Engineer: The target is eukaryotic translation initiation factor 5A, a protein that helps ribosomes get through difficult stretches such as runs of prolines. The binder is an 82-residue minibinder.
Target sequence: MTEVETFESAGEVAEKTYPIRAGEVKKGMIVMLKGFPCKVIEVTTSKTGKHGHAKANITGLDIFTGAKKVDISPTSHNMTAPFVTVSSYTLLDVSEDGFCSLMDEAGETREDLKCPDSNSPDSELGDKIRAALEAGKDVSVTVTKAMDSEVITDYKEQDAA
Starting binder sequence: DKNSIGYKQFELFYMQLVFNIMKKYPDVTEEEAKERIARRFGGVPLSEDEIEAIKEGLRLAKEYKAQGLTVAQMTEAARRAQ

Here is the predicted structure of the unmutated complex.
Amino acid sequence: MTEVETFESAGEVAEKTYPIRAGEVKKGMIVMLKGFPCKVIEVTTSKTGKHGHAKANITGLDIFTGAKKVDISPTSHNMTAPFVTVSSYTLLDVSEDGFCSLMDEAGETREDLKCPDSNSPDSELGDKIRAALEAGKDVSVTVTKAMDSEVITDYKEQDAA
Amino acid sequence: DKNSIGYKQFELFYMQLVFNIMKKYPDVTEEEAKERIARRFGGVPLSEDEIEAIKEGLRLAKEYKAQGLTVAQMTEAARRAQ
């Protein structure tokens, strides 16, 4: 049971994915592969015999971890793609437990995201962020959100002016 | 099909990446933007459609910056223009 069934359409506002035909999936698109949001890096199509249905073999890189994933789907079938949001925040601090204090453009803060560790696609990102803060730089971070995952994926430092 | 929801979301994703890059690097060139985006995804070469979305994002970012929009406002403007 949820308020999703009210006519406010809260469930539709919170919709995390949309359908996409497997045959329309192209390199560079973000699609769910094996349950993970991935950037497609390769699509190959094969047919079985003259009357066989075409199948798409889709390879992608997980947008959060960089892990390679592969799925195969008939080109006529729907696959699932996530809605993706990319945002920027000012980094105020990194706690001893590794949580980042982030401030949006409205001045509101959050502390629920961890500084990236060595297992991220950019294994040095967390170290660069910490070093920039230690050096007294102004640091901004980029946060990517898809499928209830929200991860710092980039940063920029600037001399404090 | 450039009218599909999949293609529109694809374009918007790359436009968002560009808007965030331009906030950080206001004078970013097309080549630099492409390099930064490719590096984020393991250095895999960009497709022609990705390059076109990046070019359009750069064009829009310059236009929206002239209007004084924030990154969030640029993203919403791009979404509505689709």
What does the site look like?

Analyst: It is mostly strand surface with some connecting loops. Greasy target residues such as I30, I41, V86 and V141 sit among lysines (K27, K39, K156) and a few acids (E105, D154). The binder lays its helix 1 across much of this, while the loop after helix 2 and the start of helix 3 cover the K27/K39 side. Every structure and every verdict here is computed: a structure prediction model's interface score sets each label, and no assay is involved.

Engineer: Start on helix 1 with N20Q. What does N20 do in the template?

Analyst: Its side chain hydrogen-bonds to the backbone of the target's V86 and rests against that residue. The mutation is predicted to weaken binding, so the template stays as it is. Q20 reaches the target's S88 and T142 and hydrogen-bonds to T142, but the bond to the V86 backbone is gone, as is a salt bridge from binder K24 to target D154. The longer side chain probably trades a good strand contact for a less useful one.

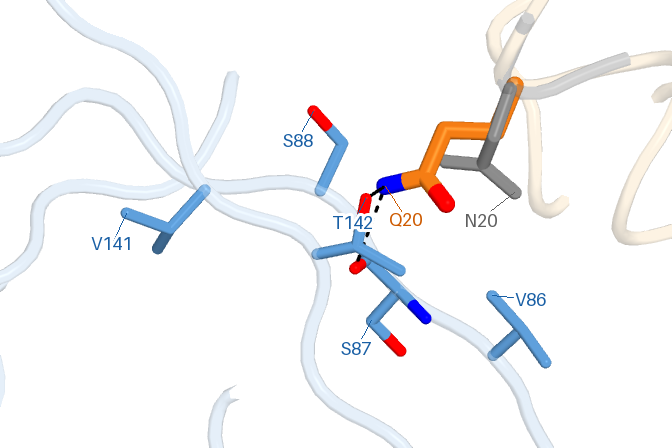
Close-up of N20Q near target residues V86, S88 and T142, with the old side chain in gray, the new one in orange and the target's residues in blue. Each close-up shows one of several predicted models, with close polar atoms joined by dashes; the description keeps to bonds found in a majority of the models.

Engineer: Next, V44I, in the loop after helix 2.

Analyst: V44 sits against the target's I41, one greasy side chain on another. With isoleucine, the modelled interaction gets weaker, and V44 is kept. I44 still meets I41, while two contacts elsewhere disappear: binder K24 with target D154, and binder S47 with target K27. The extra bulk may fit poorly, but the local contact doesn't show it.

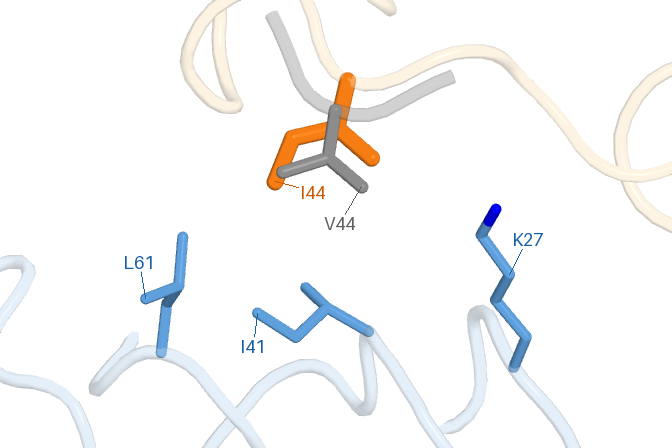
Close-up of V44I with target residues K27, I41 and L61.

Engineer: And F41M, in the same loop?

Analyst: F41 lies against the target's K39. Predicted affinity falls sharply with this mutation, and the template is unchanged. M41 still touches K39, though the same two distant contacts drop out as in the V44I variant. An aromatic ring can sit favorably against a lysine's positive charge, and methionine cannot replace that, which may be part of the cost.

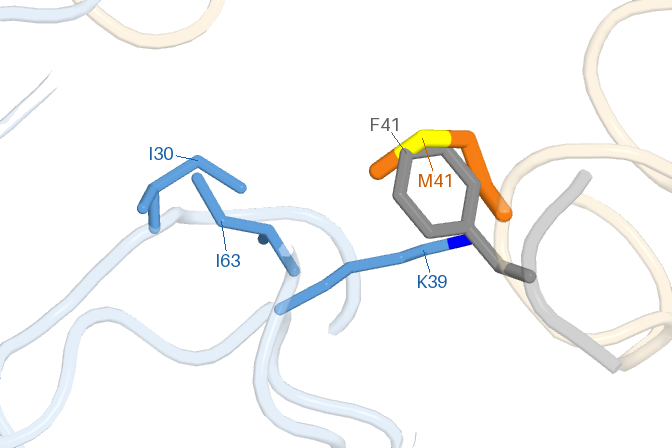
Close-up of F41M with target residues I30, K39 and I63.

Engineer: S47E puts a negative charge in that loop. What is S47 touching?

Analyst: The target's K27, through simple contact. The variant is expected to hurt binding badly, so serine remains. Yet E47 keeps touching K27 and even forms a salt bridge with it. On charge alone that should help, so the contacts don't explain the result.

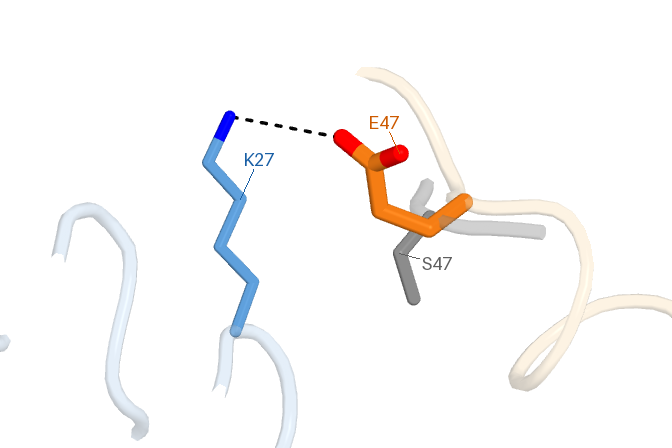
Close-up of S47E with target residue K27.

Engineer: Back to helix 1, with F13R.

Analyst: F13 fills a greasy patch made by the target's I30, V84 and V86. Arginine there is predicted to destabilize the complex severely, and the template keeps F13. The model doesn't settle on a trustworthy placement for this variant, so there are no new contacts to read. The likely reason is that a charged side chain cannot supply the greasy surface this patch calls for.

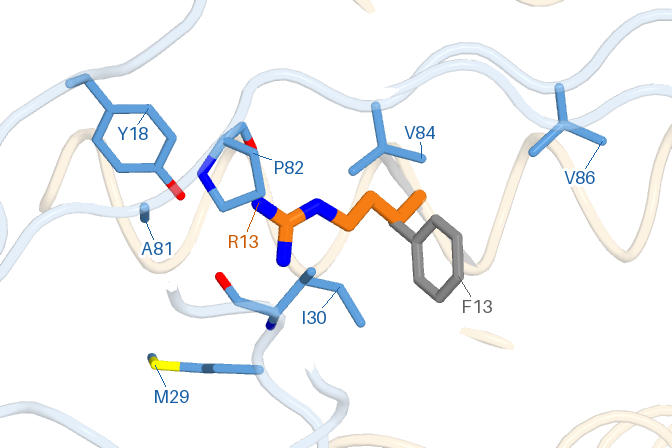
Close-up of F13R, laid onto the earlier design's pose, with target residues including I30, V84 and V86.

Engineer: What about F10M, one turn earlier on the helix?

Analyst: F10 rests on the target's G28 and M29. The mutation is predicted to strengthen binding, so it is carried forward and the template now has M10. The new side chain touches the same two residues, and a salt bridge between binder D49 and target K26 is lost. Methionine stays greasy while being more flexible than phenylalanine, which may suit this spot, but the contact list alone wouldn't have predicted the gain.

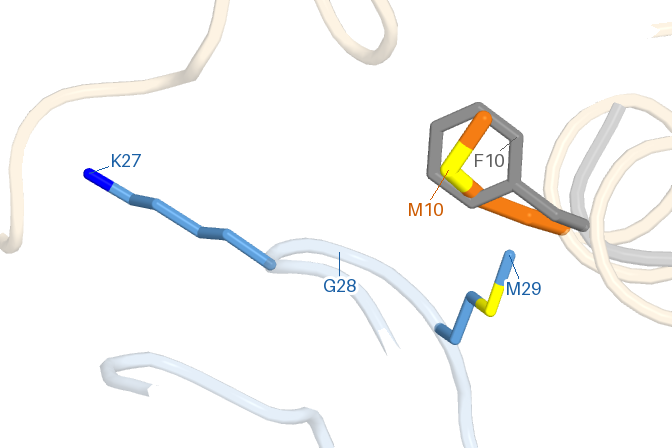
Close-up of F10M with target residues K27, G28 and M29.

Engineer: On that new template, try F13A.

Analyst: F13 still covers the target's I30, V84 and V86. Cutting it back to alanine is expected to hurt binding greatly, so F13 stays. Again the model offers no reliable placement. Alanine carries no charge, so the missing bulk looks like a problem in itself.

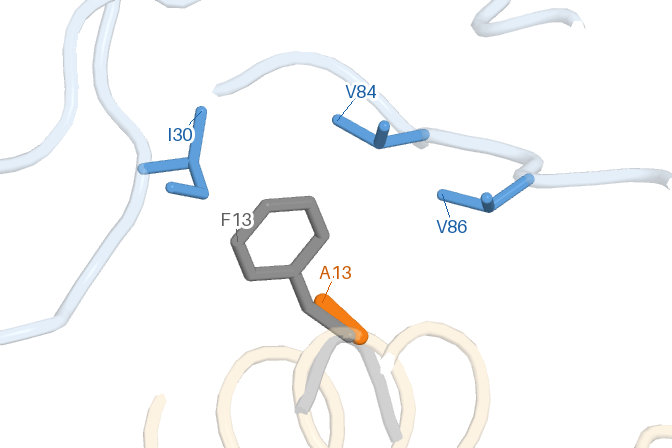
Close-up of F13A, laid onto the earlier design's pose, with target residues I30, V84 and V86.

Engineer: Now A72R, on helix 4.

Analyst: A72 is at the rim, only just within reach of the target's E105. Predicted affinity is essentially unchanged, and the template keeps alanine. R72 is just as marginal: despite the opposite charges, no salt bridge to E105 appears, which fits the flat result.

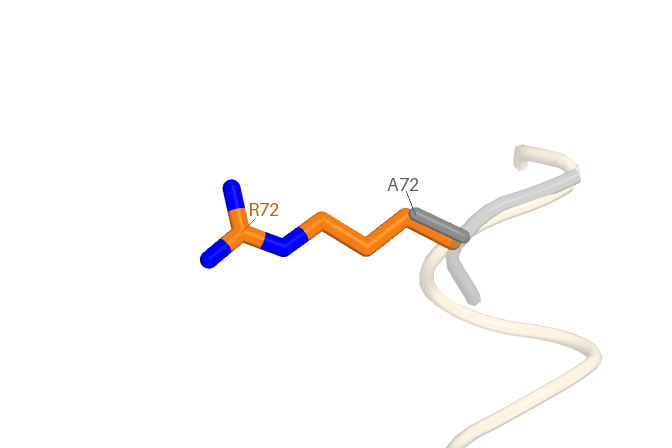
Close-up of A72R, where no target residue is close enough to be drawn.

Engineer: K24M removes a charge from helix 1. What does K24 contribute?

Analyst: Quite a lot on paper: a hydrogen bond to the target's T142, a salt bridge with D154, and contact with K156, to which its backbone also hydrogen-bonds. Even so, the modelled interaction gets stronger without the lysine, and the template now carries F10M/K24M. M24 lies against the target's S140, V141, Y155 and K156, and the backbone bond to K156 survives. Nearby, binder N20 gains a hydrogen bond to target S88 and contact with T142. Greasy contact with V141 and Y155 probably outweighs the lost polar bonds.

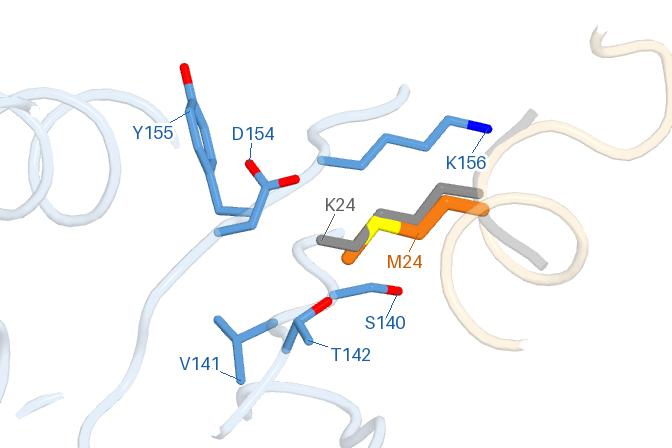
Close-up of K24M with target residues including V141, T142, D154, Y155 and K156.

Engineer: Then P45D, back in the loop after helix 2.

Analyst: P45 contributes a hydrogen bond from its own backbone to the target's K27. The variant is predicted to bind about as well as the template, which keeps P45. D45 makes the same backbone bond. Since the backbone does the work, the side chain may matter little here.

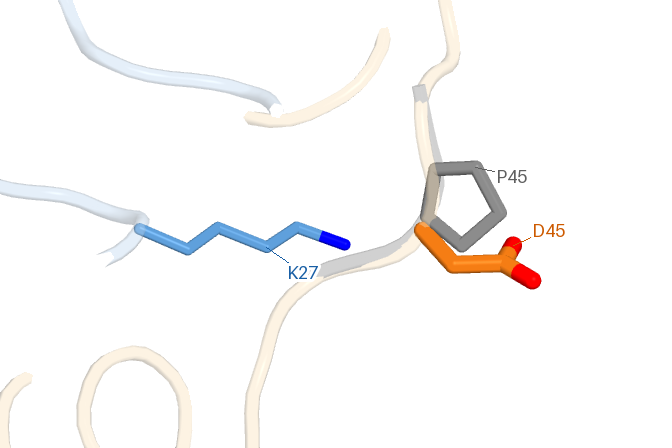
Close-up of P45D with target residue K27.

Engineer: K23R swaps one positive charge for another.

Analyst: K23 touches the target's E105 and forms a salt bridge with it. The prediction barely moves, and lysine stays. R23 keeps the salt bridge and adds contact with the target's S88. The preserved charge pairing likely accounts for the even result.

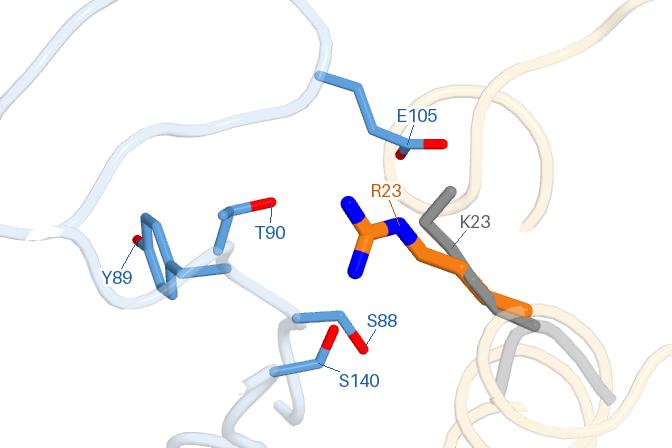
Close-up of K23R with target residues including S88 and E105.

Engineer: How about G42S, beside F41?

Analyst: G42 only grazes the target's L61. No real change in binding is predicted, so glycine is kept. S42 grazes L61 in the same way, although binder E50 loses its contact with target K27. A small side chain at the edge has little to gain or lose.

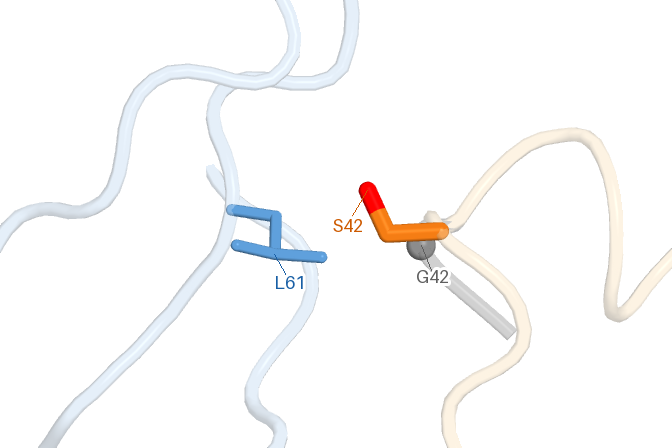
Close-up of G42S with target residue L61.

Engineer: Y14M removes a ring and a hydroxyl from helix 1.

Analyst: Y14 lies on the target's G28 and hydrogen-bonds to K39. Predicted affinity holds level, and the template keeps tyrosine. M14 comes only marginally close to K39, and binder E50 again loses K27, while binder I5 picks up contact with target F83. That gain may offset the losses, though the contacts don't settle it.

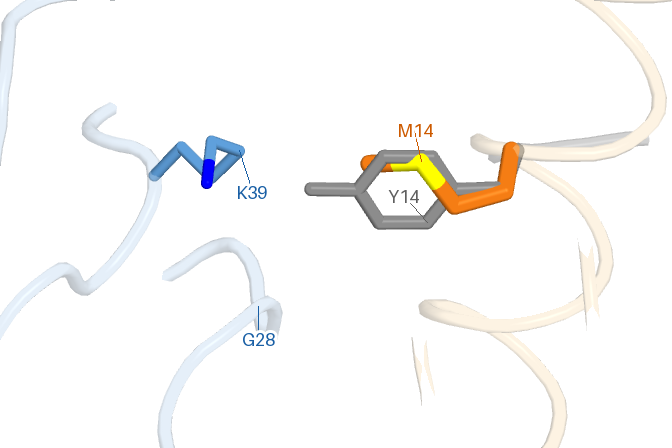
Close-up of Y14M with target residues G28 and K39.

Engineer: E50W, on helix 3, trades an acid for a large ring.

Analyst: E50 touches the target's K27 and G28 and forms a salt bridge with K39. Tryptophan is predicted to weaken binding by a large margin, so E50 stays. W50 hydrogen-bonds to the backbone of K27 and covers G28 and M29, but the surroundings rearrange: binder M10 moves from G28 to I30, F13 loses V86, and Y14 gives up K39 for the backbone of G28. Binder Y25 also gains a bond to the Y155 backbone. Losing the negative charge opposite K39 is a plausible cause.

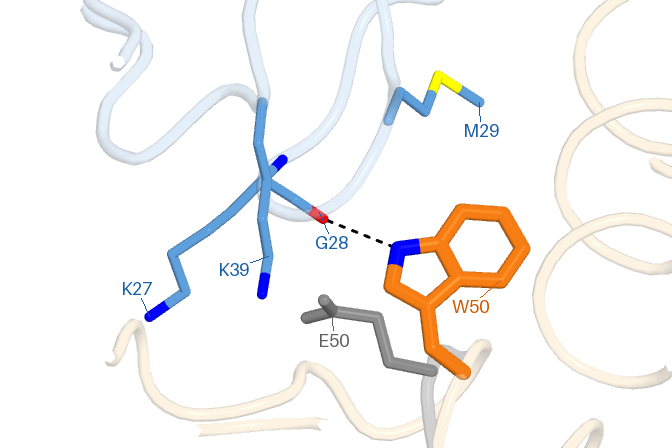
Close-up of E50W with target residues K27, G28, M29 and K39.

Engineer: One more at position 13: F13K.

Analyst: The phenylalanine still sits on the target's I30, V84 and V86. Lysine is expected to cost a great deal of binding, and F13 remains. As with arginine and alanine, no dependable placement emerges. All three lack a large, uncharged, greasy side chain, the simplest shared explanation.

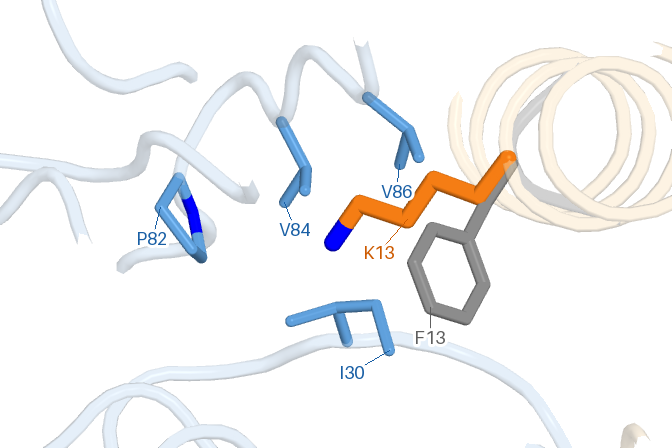
Close-up of F13K, laid onto the earlier design's pose, with target residues I30, P82, V84 and V86.

Engineer: I5A, near the start of helix 1?

Analyst: I5 leans on the target's Y18. Trimming it leaves the predicted binding about where it was, and isoleucine stays in the template. A5 still touches Y18, so the lost bulk seems to matter little at this spot.

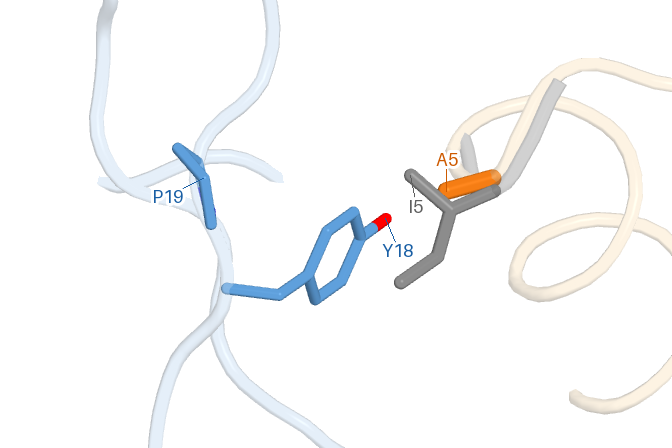
Close-up of I5A with target residues Y18 and P19.

Engineer: And T70S, in the loop before helix 4?

Analyst: T70 touches the target's E105. The variant is predicted to be on par with the template, which keeps threonine. S70 makes the same contact, as might be expected from two small side chains that each carry a hydroxyl.

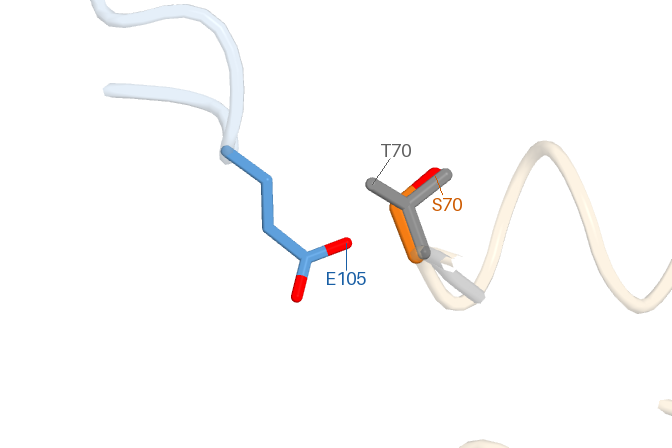
Close-up of T70S with target residue E105.

Engineer: Where does that leave the template?

Analyst: The best design is the start plus F10M/K24M, and its predicted binding is far stronger than the start's.
Final binder sequence: DKNSIGYKQMELFYMQLVFNIMKMYPDVTEEEAKERIARRFGGVPLSEDEIEAIKEGLRLAKEYKAQGLTVAQMTEAARRAQ

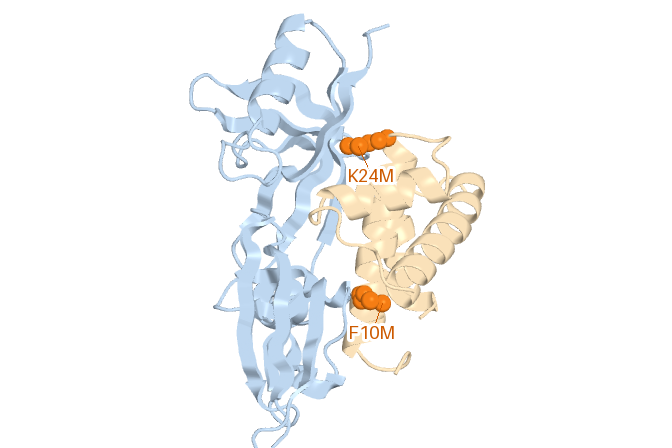
The whole final complex, with the target in pale blue, the binder in pale orange and the side chains that differ from the start as orange spheres.

Engineer: So what does this target want from a binder?

Analyst: The predictions favor a greasy helix 1 face. Position 13 needs a large, uncharged, greasy side chain against I30, V84 and V86; alanine, lysine and arginine all fail there. Methionine is favored at 10, over G28 and M29, and at 24, beside V141 and Y155. Position 20 favors asparagine, which bonds to the V86 backbone.

On the lysine side, the predictions favor phenylalanine at 41 against K39, an acid at 50 to pair with K39, and valine at 44 against I41. Each rests on a single substitution, so treat them as leanings. Avoid glutamate at 47, even though it pairs with K27: a new salt bridge is no guarantee of a better prediction, and K24M shows that losing one can be affordable.

Positions 5, 14, 23, 42, 45, 70 and 72 tolerate the one change tried at each. At 23, that change kept the positive charge facing E105, so keeping it is the cautious choice.